Researcher: The target is a bacterial ParE-like toxin domain-containing protein.

Target sequence: MKHFTSPEFWKLYRTLPHSVKDLADKNFSLLKNNPRHPSLHMKKAGRYWSVRVGLHYRAVAVEVLSGLLWFWIGSHEDYNKLMG

Starting minibinder: MSEKESASEYIRKLFIAVDLLLDFLDEARKKKLSREEVRKEKKKVSKSITDKEILVSFEDMFEVVIEAYFLDKKDIDKYLKKFKNQ

Modeller: All structures and effects on binding here are computed predictions, not measurements.

Researcher: What happens with Val18 to Met and Ser57 to Tyr in the binder?

Modeller: Predicted binding is about the same, so the starting design remains the parent sequence. Met18 keeps valine's contacts with target Val62 and Phe71 and also reaches Tyr48, while Tyr57 only grazes target Glu8, which serine lay against.

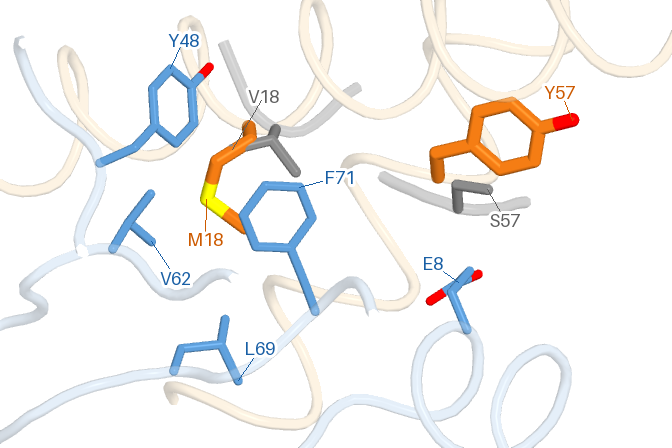
Val18 to Met and Ser57 to Tyr near target Glu8, Tyr48, Val62 and Phe71, with old side chains gray, new ones orange and target residues blue. Dashes in these pictures mark polar contacts in a single prediction; a bond that most other predictions lack is treated as absent in the text.

Researcher: And Leu21 to Ala with Ile76 to Val?

Modeller: Predicted binding hardly moves, and neither is kept. Ala21 gives up a faint contact with target Leu69, and Val76 retains target Phe4 but loses Lys2. Those lost contacts seem dispensable.

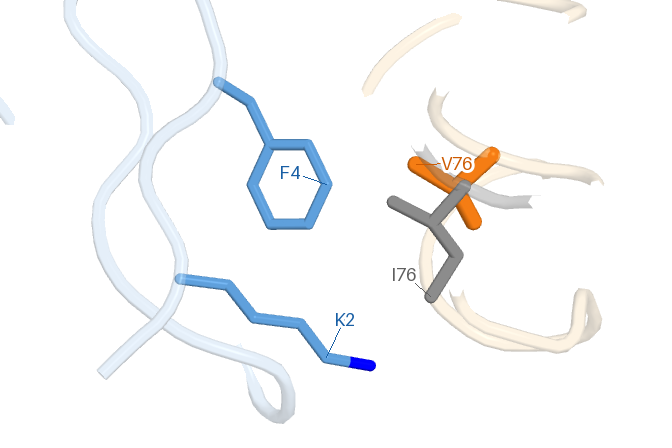
Ile76 to Val beside target Lys2 and Phe4.

Researcher: What about Leu22 to Phe and Asp60 to Glu?

Modeller: The parent sequence stays, with predicted binding essentially unchanged. Phe22, in helix 1, meets target Arg47 and Val62 as leucine did. Glu60, in helix 3, loses target Pro7 and still puts a negative charge near target Glu8.

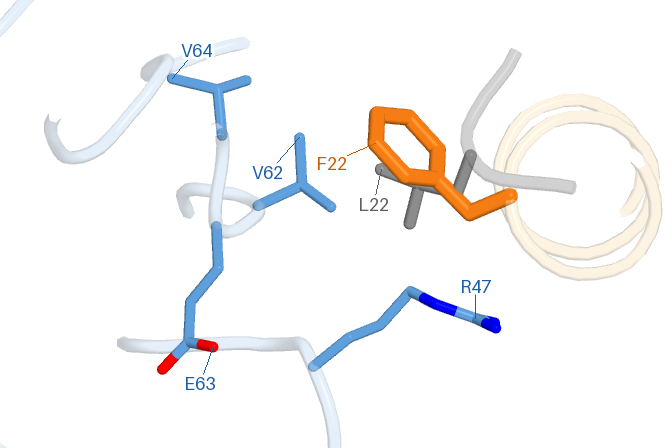
Leu22 to Phe beside target Arg47 and Val62.

Researcher: Ile11 to Asn, together with Tyr69 to Phe?

Modeller: Predicted binding is much stronger, and this becomes the parent sequence. In helix 1, Ile11 lay against target Leu12, Trp72 and Leu82. Asn11 loses Leu12 but keeps the others and hydrogen-bonds to Trp72, plausibly satisfying its ring NH. Phe69 touches target Leu65 as tyrosine did. The new bond is an appealing explanation, though the substitutions aren't separated.

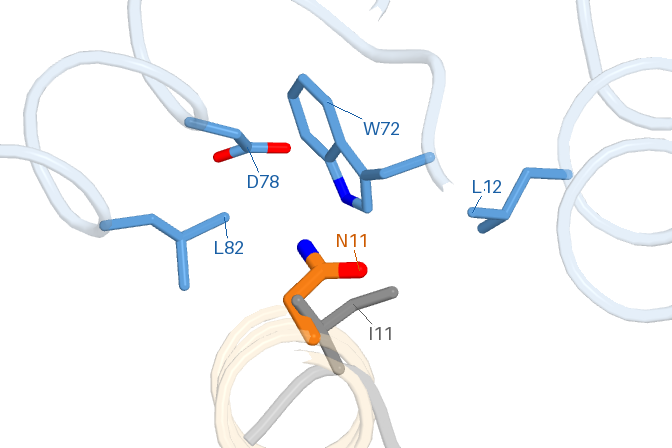
Ile11 to Asn among target Leu12, Trp72, Asp78 and Leu82.

Researcher: How do Leu14 to Met and Met61 to Leu fare?

Modeller: They give weaker predicted binding and are dropped. Met14 adds target Leu12 to leucine's contacts with Glu8, Phe71 and Trp72, and Leu61 still meets target Leu69. Binder Ser57 and Val65 lose contacts, so the fit of helix 3 may suffer.

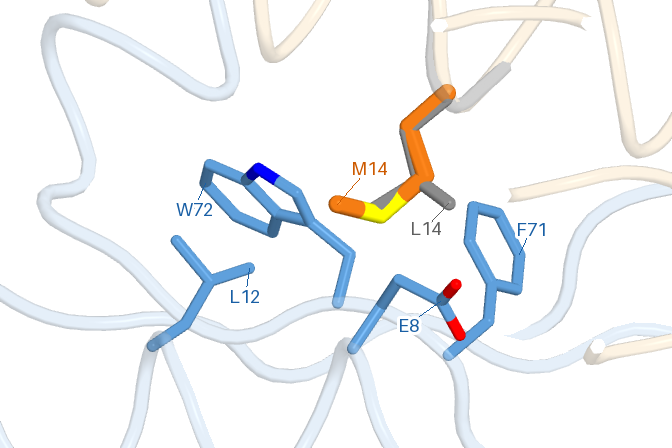
Leu14 to Met among target Glu8, Leu12, Phe71 and Trp72.

Researcher: What do Val64 to Leu and Ile76 to Thr do?

Modeller: Little changes in predicted binding, so neither carries forward. The longer Leu64 keeps target Phe4 and reaches Ser6. Position 76 stays peripheral, brushing target Ser66 instead of Lys2.

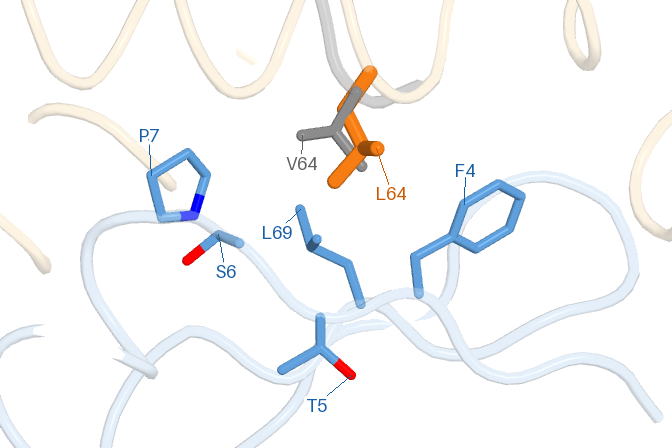
Val64 to Leu near target Phe4 and Ser6.

Researcher: And Val18 to Ile with Leu22 to Gln?

Modeller: This variant is predicted to bind more weakly and is set aside. Ile18 keeps target Val62 and Phe71. Gln22 retains leucine's neighbors and adds hydrogen bonds to target Arg47 and the Glu63 backbone. These may not repay the cost of stripping water from an amide beside Val62, though Ile18 could also be responsible.

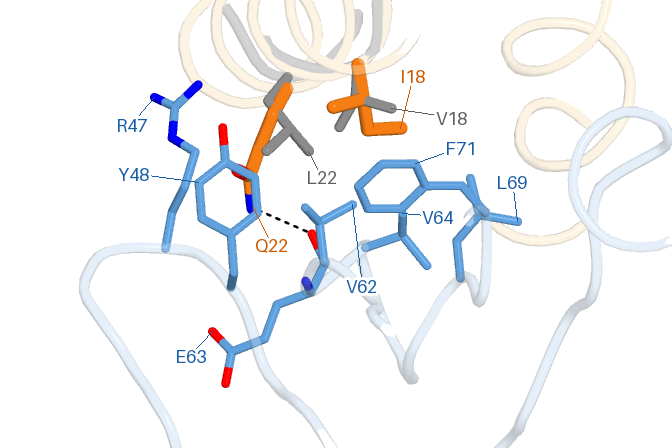
Leu22 to Gln and Val18 to Ile near target Arg47, Val62, Glu63 and Phe71.

Researcher: Lys73 to Glu and Leu80 to Val?

Modeller: Predicted binding holds level, and the parent sequence stands. Loop position 73 has no lasting target contact with either charge. Val80, in helix 4, loses leucine's contact with target Phe4 at no evident cost.

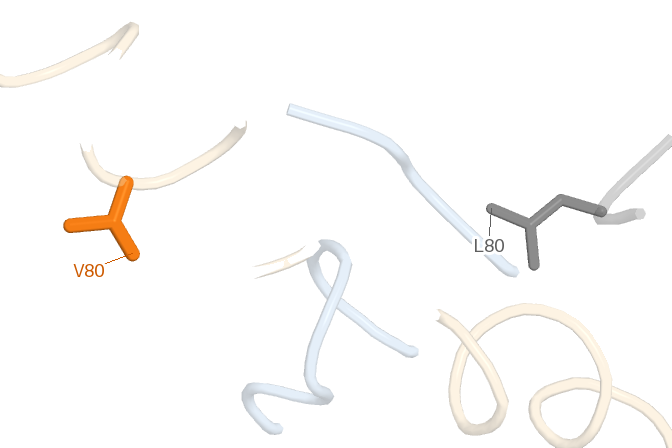
Leu80 to Val, with the old binder laid onto the new pose and no target residue close enough to draw.

Researcher: What comes of Phe15 to His and Ile76 to Gln?

Modeller: Much weaker predicted binding, so both are discarded. Phe15 nestles among target Tyr48, Val60, Phe71, Trp72 and Leu82. His15 hydrogen-bonds to Tyr48 and the Leu82 backbone but loses Val60, Phe71 and Trp72. Gln76 just sits closer against target Lys2. Since earlier changes at 76 were tolerated, the likelier cause is a smaller, polar ring in a hydrophobic pocket.

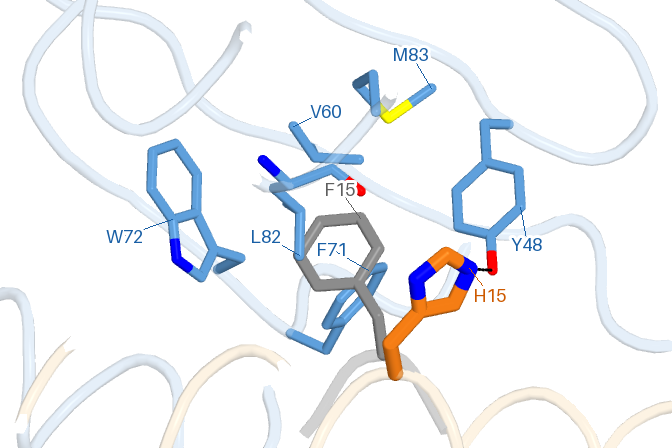
Phe15 to His among target Tyr48, Val60, Phe71, Trp72 and Leu82.

Researcher: How about Ser57 to Arg and Phe83 to Tyr?

Modeller: Predicted binding weakens, and the pair is left behind. Like serine, Arg57 touches target Glu8, but it forms no salt bridge and brings positive charge near target Lys11, which may repel it. Tyr83 loses phenylalanine's light contacts with target Pro7 and Trp10.

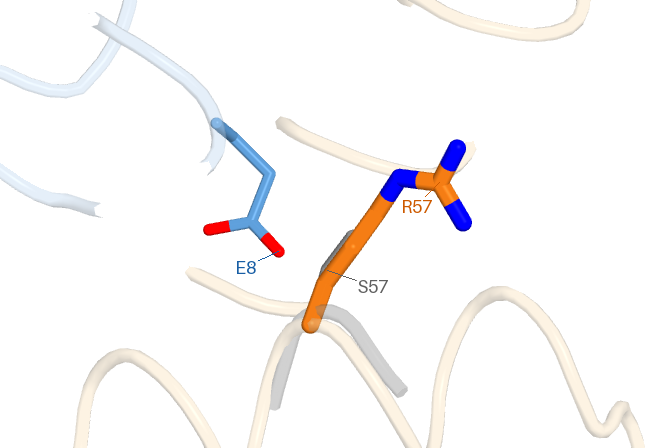
Ser57 to Arg beside target Glu8.

Researcher: Ala68 to Asp with Lys73 to Phe?

Modeller: With these, predicted binding is stronger, and both enter the parent sequence. Asp68, in helix 3, keeps alanine's contact with target Phe4 and adds a hydrogen bond to Ser66 in a target loop. Position 73 still makes no consistent contact. That suggests Asp68 helps, although an indirect effect of Phe73 remains possible.

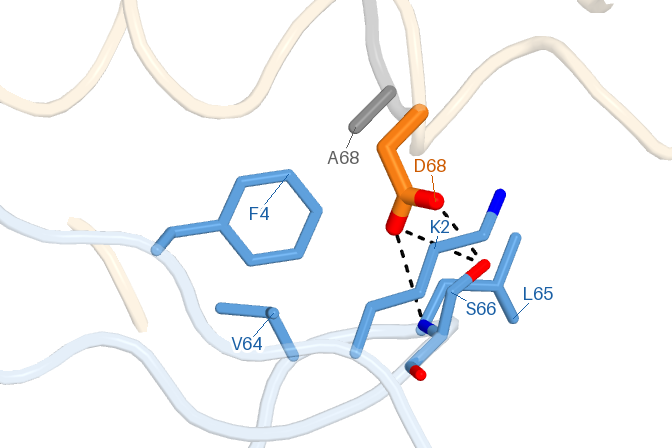
Ala68 to Asp near target Lys2, Phe4 and Ser66.

Researcher: What about Ser57 to Ala and Asp60 to Asn?

Modeller: The variant has stronger predicted binding and takes over as the parent sequence. Ala57 rests against target Glu8 as serine did. Asn60 keeps aspartate's contacts with target Pro7 and Glu8, but its neutral amide hydrogen-bonds to Glu8. Trading repulsion for a bond probably helps, though Ala57 may contribute by favoring the helix.

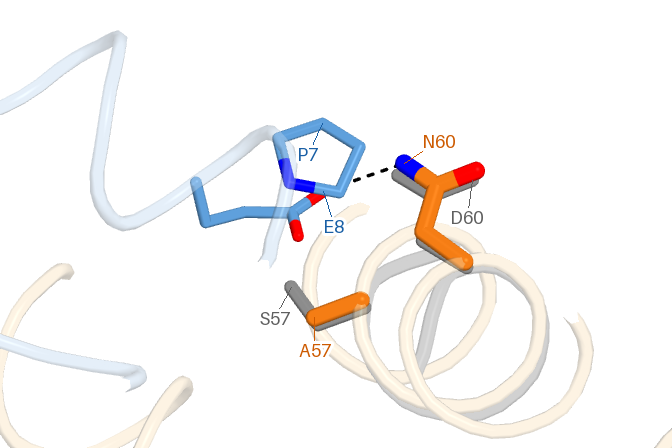
Asp60 to Asn and Ser57 to Ala beside target Pro7 and Glu8.

Researcher: And Leu14 to Thr with Ser48 to Ala?

Modeller: Neither is kept, because predicted binding is weaker. Thr14 keeps target Glu8 and adds Phe71, while position 48, in helix 2, has no stable target contact before or after. The contacts don't explain this result.

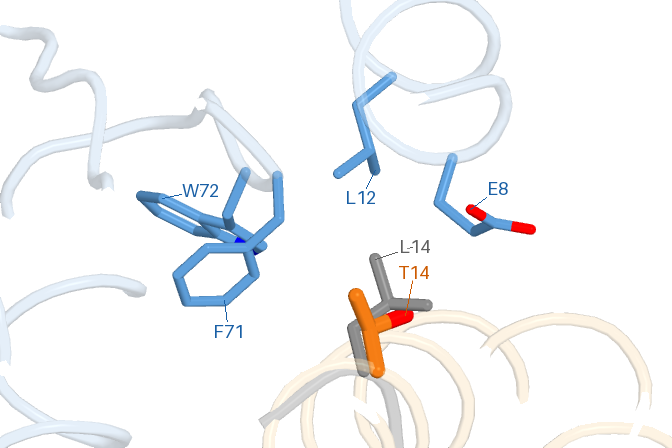
Leu14 to Thr near target Glu8, Leu12, Phe71 and Trp72.

Researcher: What happens with Phe15 to Asn and Val18 to Gln?

Modeller: Predicted binding is far weaker, and the parent sequence is retained. The variant can't be placed reliably on the target, so its contacts are unknown. Phe15 and Val18 covered the hydrophobic patch around target Val60, Val62 and Phe71, which polar amides presumably suit poorly.

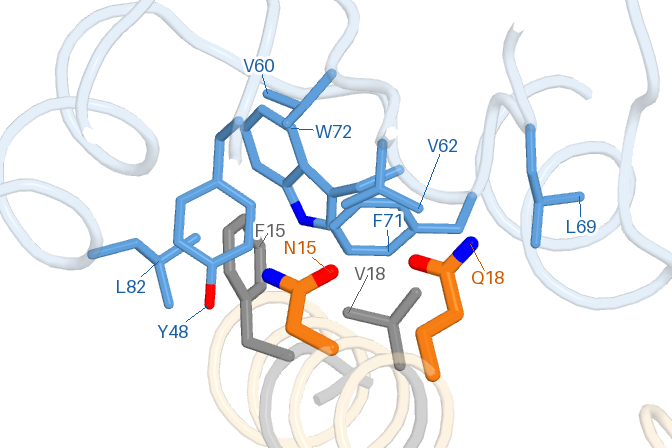
Val18 to Gln and Phe15 to Asn, laid onto the earlier design's pose near target Tyr48, Val60, Val62, Phe71 and Trp72.

Researcher: Leu22 to Val and Asp72 to Ala?

Modeller: There is no clear shift in predicted binding, and neither is adopted. The smaller Val22 still reaches target Arg47 and Val62. In the binder's loop, Ala72 touches target Leu65 where aspartate had no regular partner, without apparent benefit.

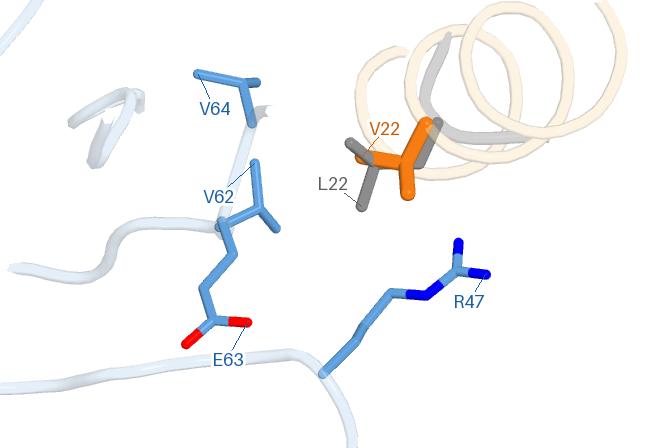
Leu22 to Val beside target Arg47 and Val62.

Researcher: How do Asn11 to Leu and Asp68 to Trp compare?

Modeller: They make predicted binding much weaker and are dropped. Leu11 still touches target Trp72 and Leu82 but cannot hydrogen-bond. In the parent sequence, Asp68 now forms a salt bridge with target Lys2 as well as its bond to Ser66. Trp68 loses both, merely lying against Lys2 and Phe4. These polar pairings seem to matter, though their shares are unresolved.

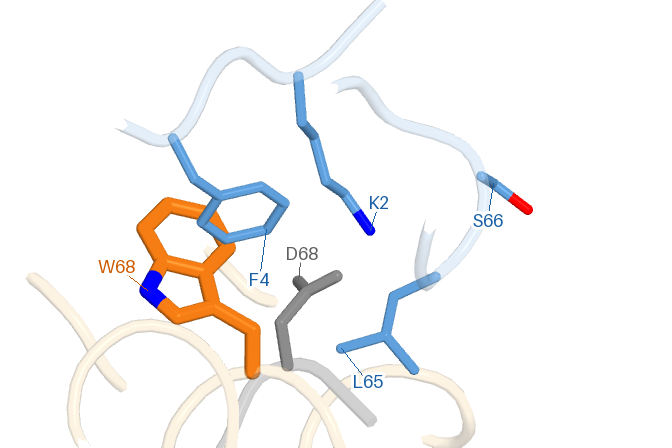
Asp68 to Trp near target Lys2, Phe4 and Ser66.

Researcher: And Leu22 to Ile with Met61 to His?

Modeller: Predicted binding is comparable, so the parent sequence stays. Ile22 preserves the contacts with target Arg47 and Val62. His61 keeps methionine's contact with target Leu69, reaches Glu8 and Phe71, and hydrogen-bonds to Ser6, yet the broader contact brings no predicted gain.

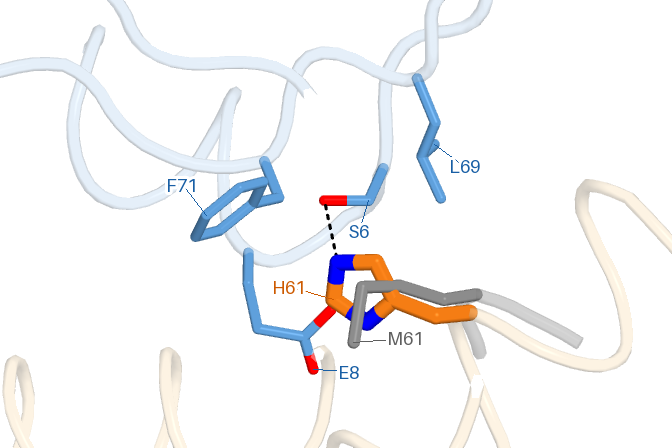
Met61 to His among target Ser6, Glu8, Leu69 and Phe71.

Researcher: Which design is best overall?

Modeller: The one carrying Ile11 to Asn, Ser57 to Ala, Asp60 to Asn, Ala68 to Asp, Tyr69 to Phe and Lys73 to Phe. Its predicted binding is much stronger than the starting design's, with a confidently modelled interface.

Final sequence: MSEKESASEYNRKLFIAVDLLLDFLDEARKKKLSREEVRKEKKKVSKSITDKEILVAFENMFEVVIEDFFLDFKDIDKYLKKFKNQ

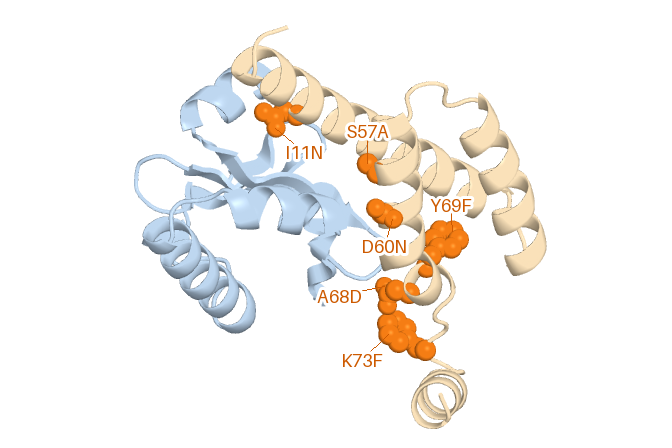
The final complex, with the target pale blue, the binder pale orange and side chains that differ from the start as orange spheres.

Researcher: What does this target want from a binder?

Modeller: The predictions favor a hydrophobic center with specific polar partners around it, carried by helices 1 and 3. Binder Phe15 fills the pocket by target Tyr48, Val60, Phe71, Trp72 and Leu82, supported by Leu14 and nonpolar residues at 18 and 22, where size seems flexible. Binder Val64 and Val65 cover target Phe4. Binder Asp19 and Asp23 pair with target Arg47, though neither was varied.

The favored polar pairings are binder Asn11 with target Trp72, Asn60 with target Glu8, and Asp68 with target Lys2 and Ser66. Each arrived alongside another substitution, so individual credit is inferred.

The predictions argue against polar residues at binder 15, 18 and 22, an acid at 60, arginine at 57, and swapping the polar groups at 11 and 68 for hydrophobic bulk. Extra contacts or hydrogen bonds alone don't ensure stronger predicted binding.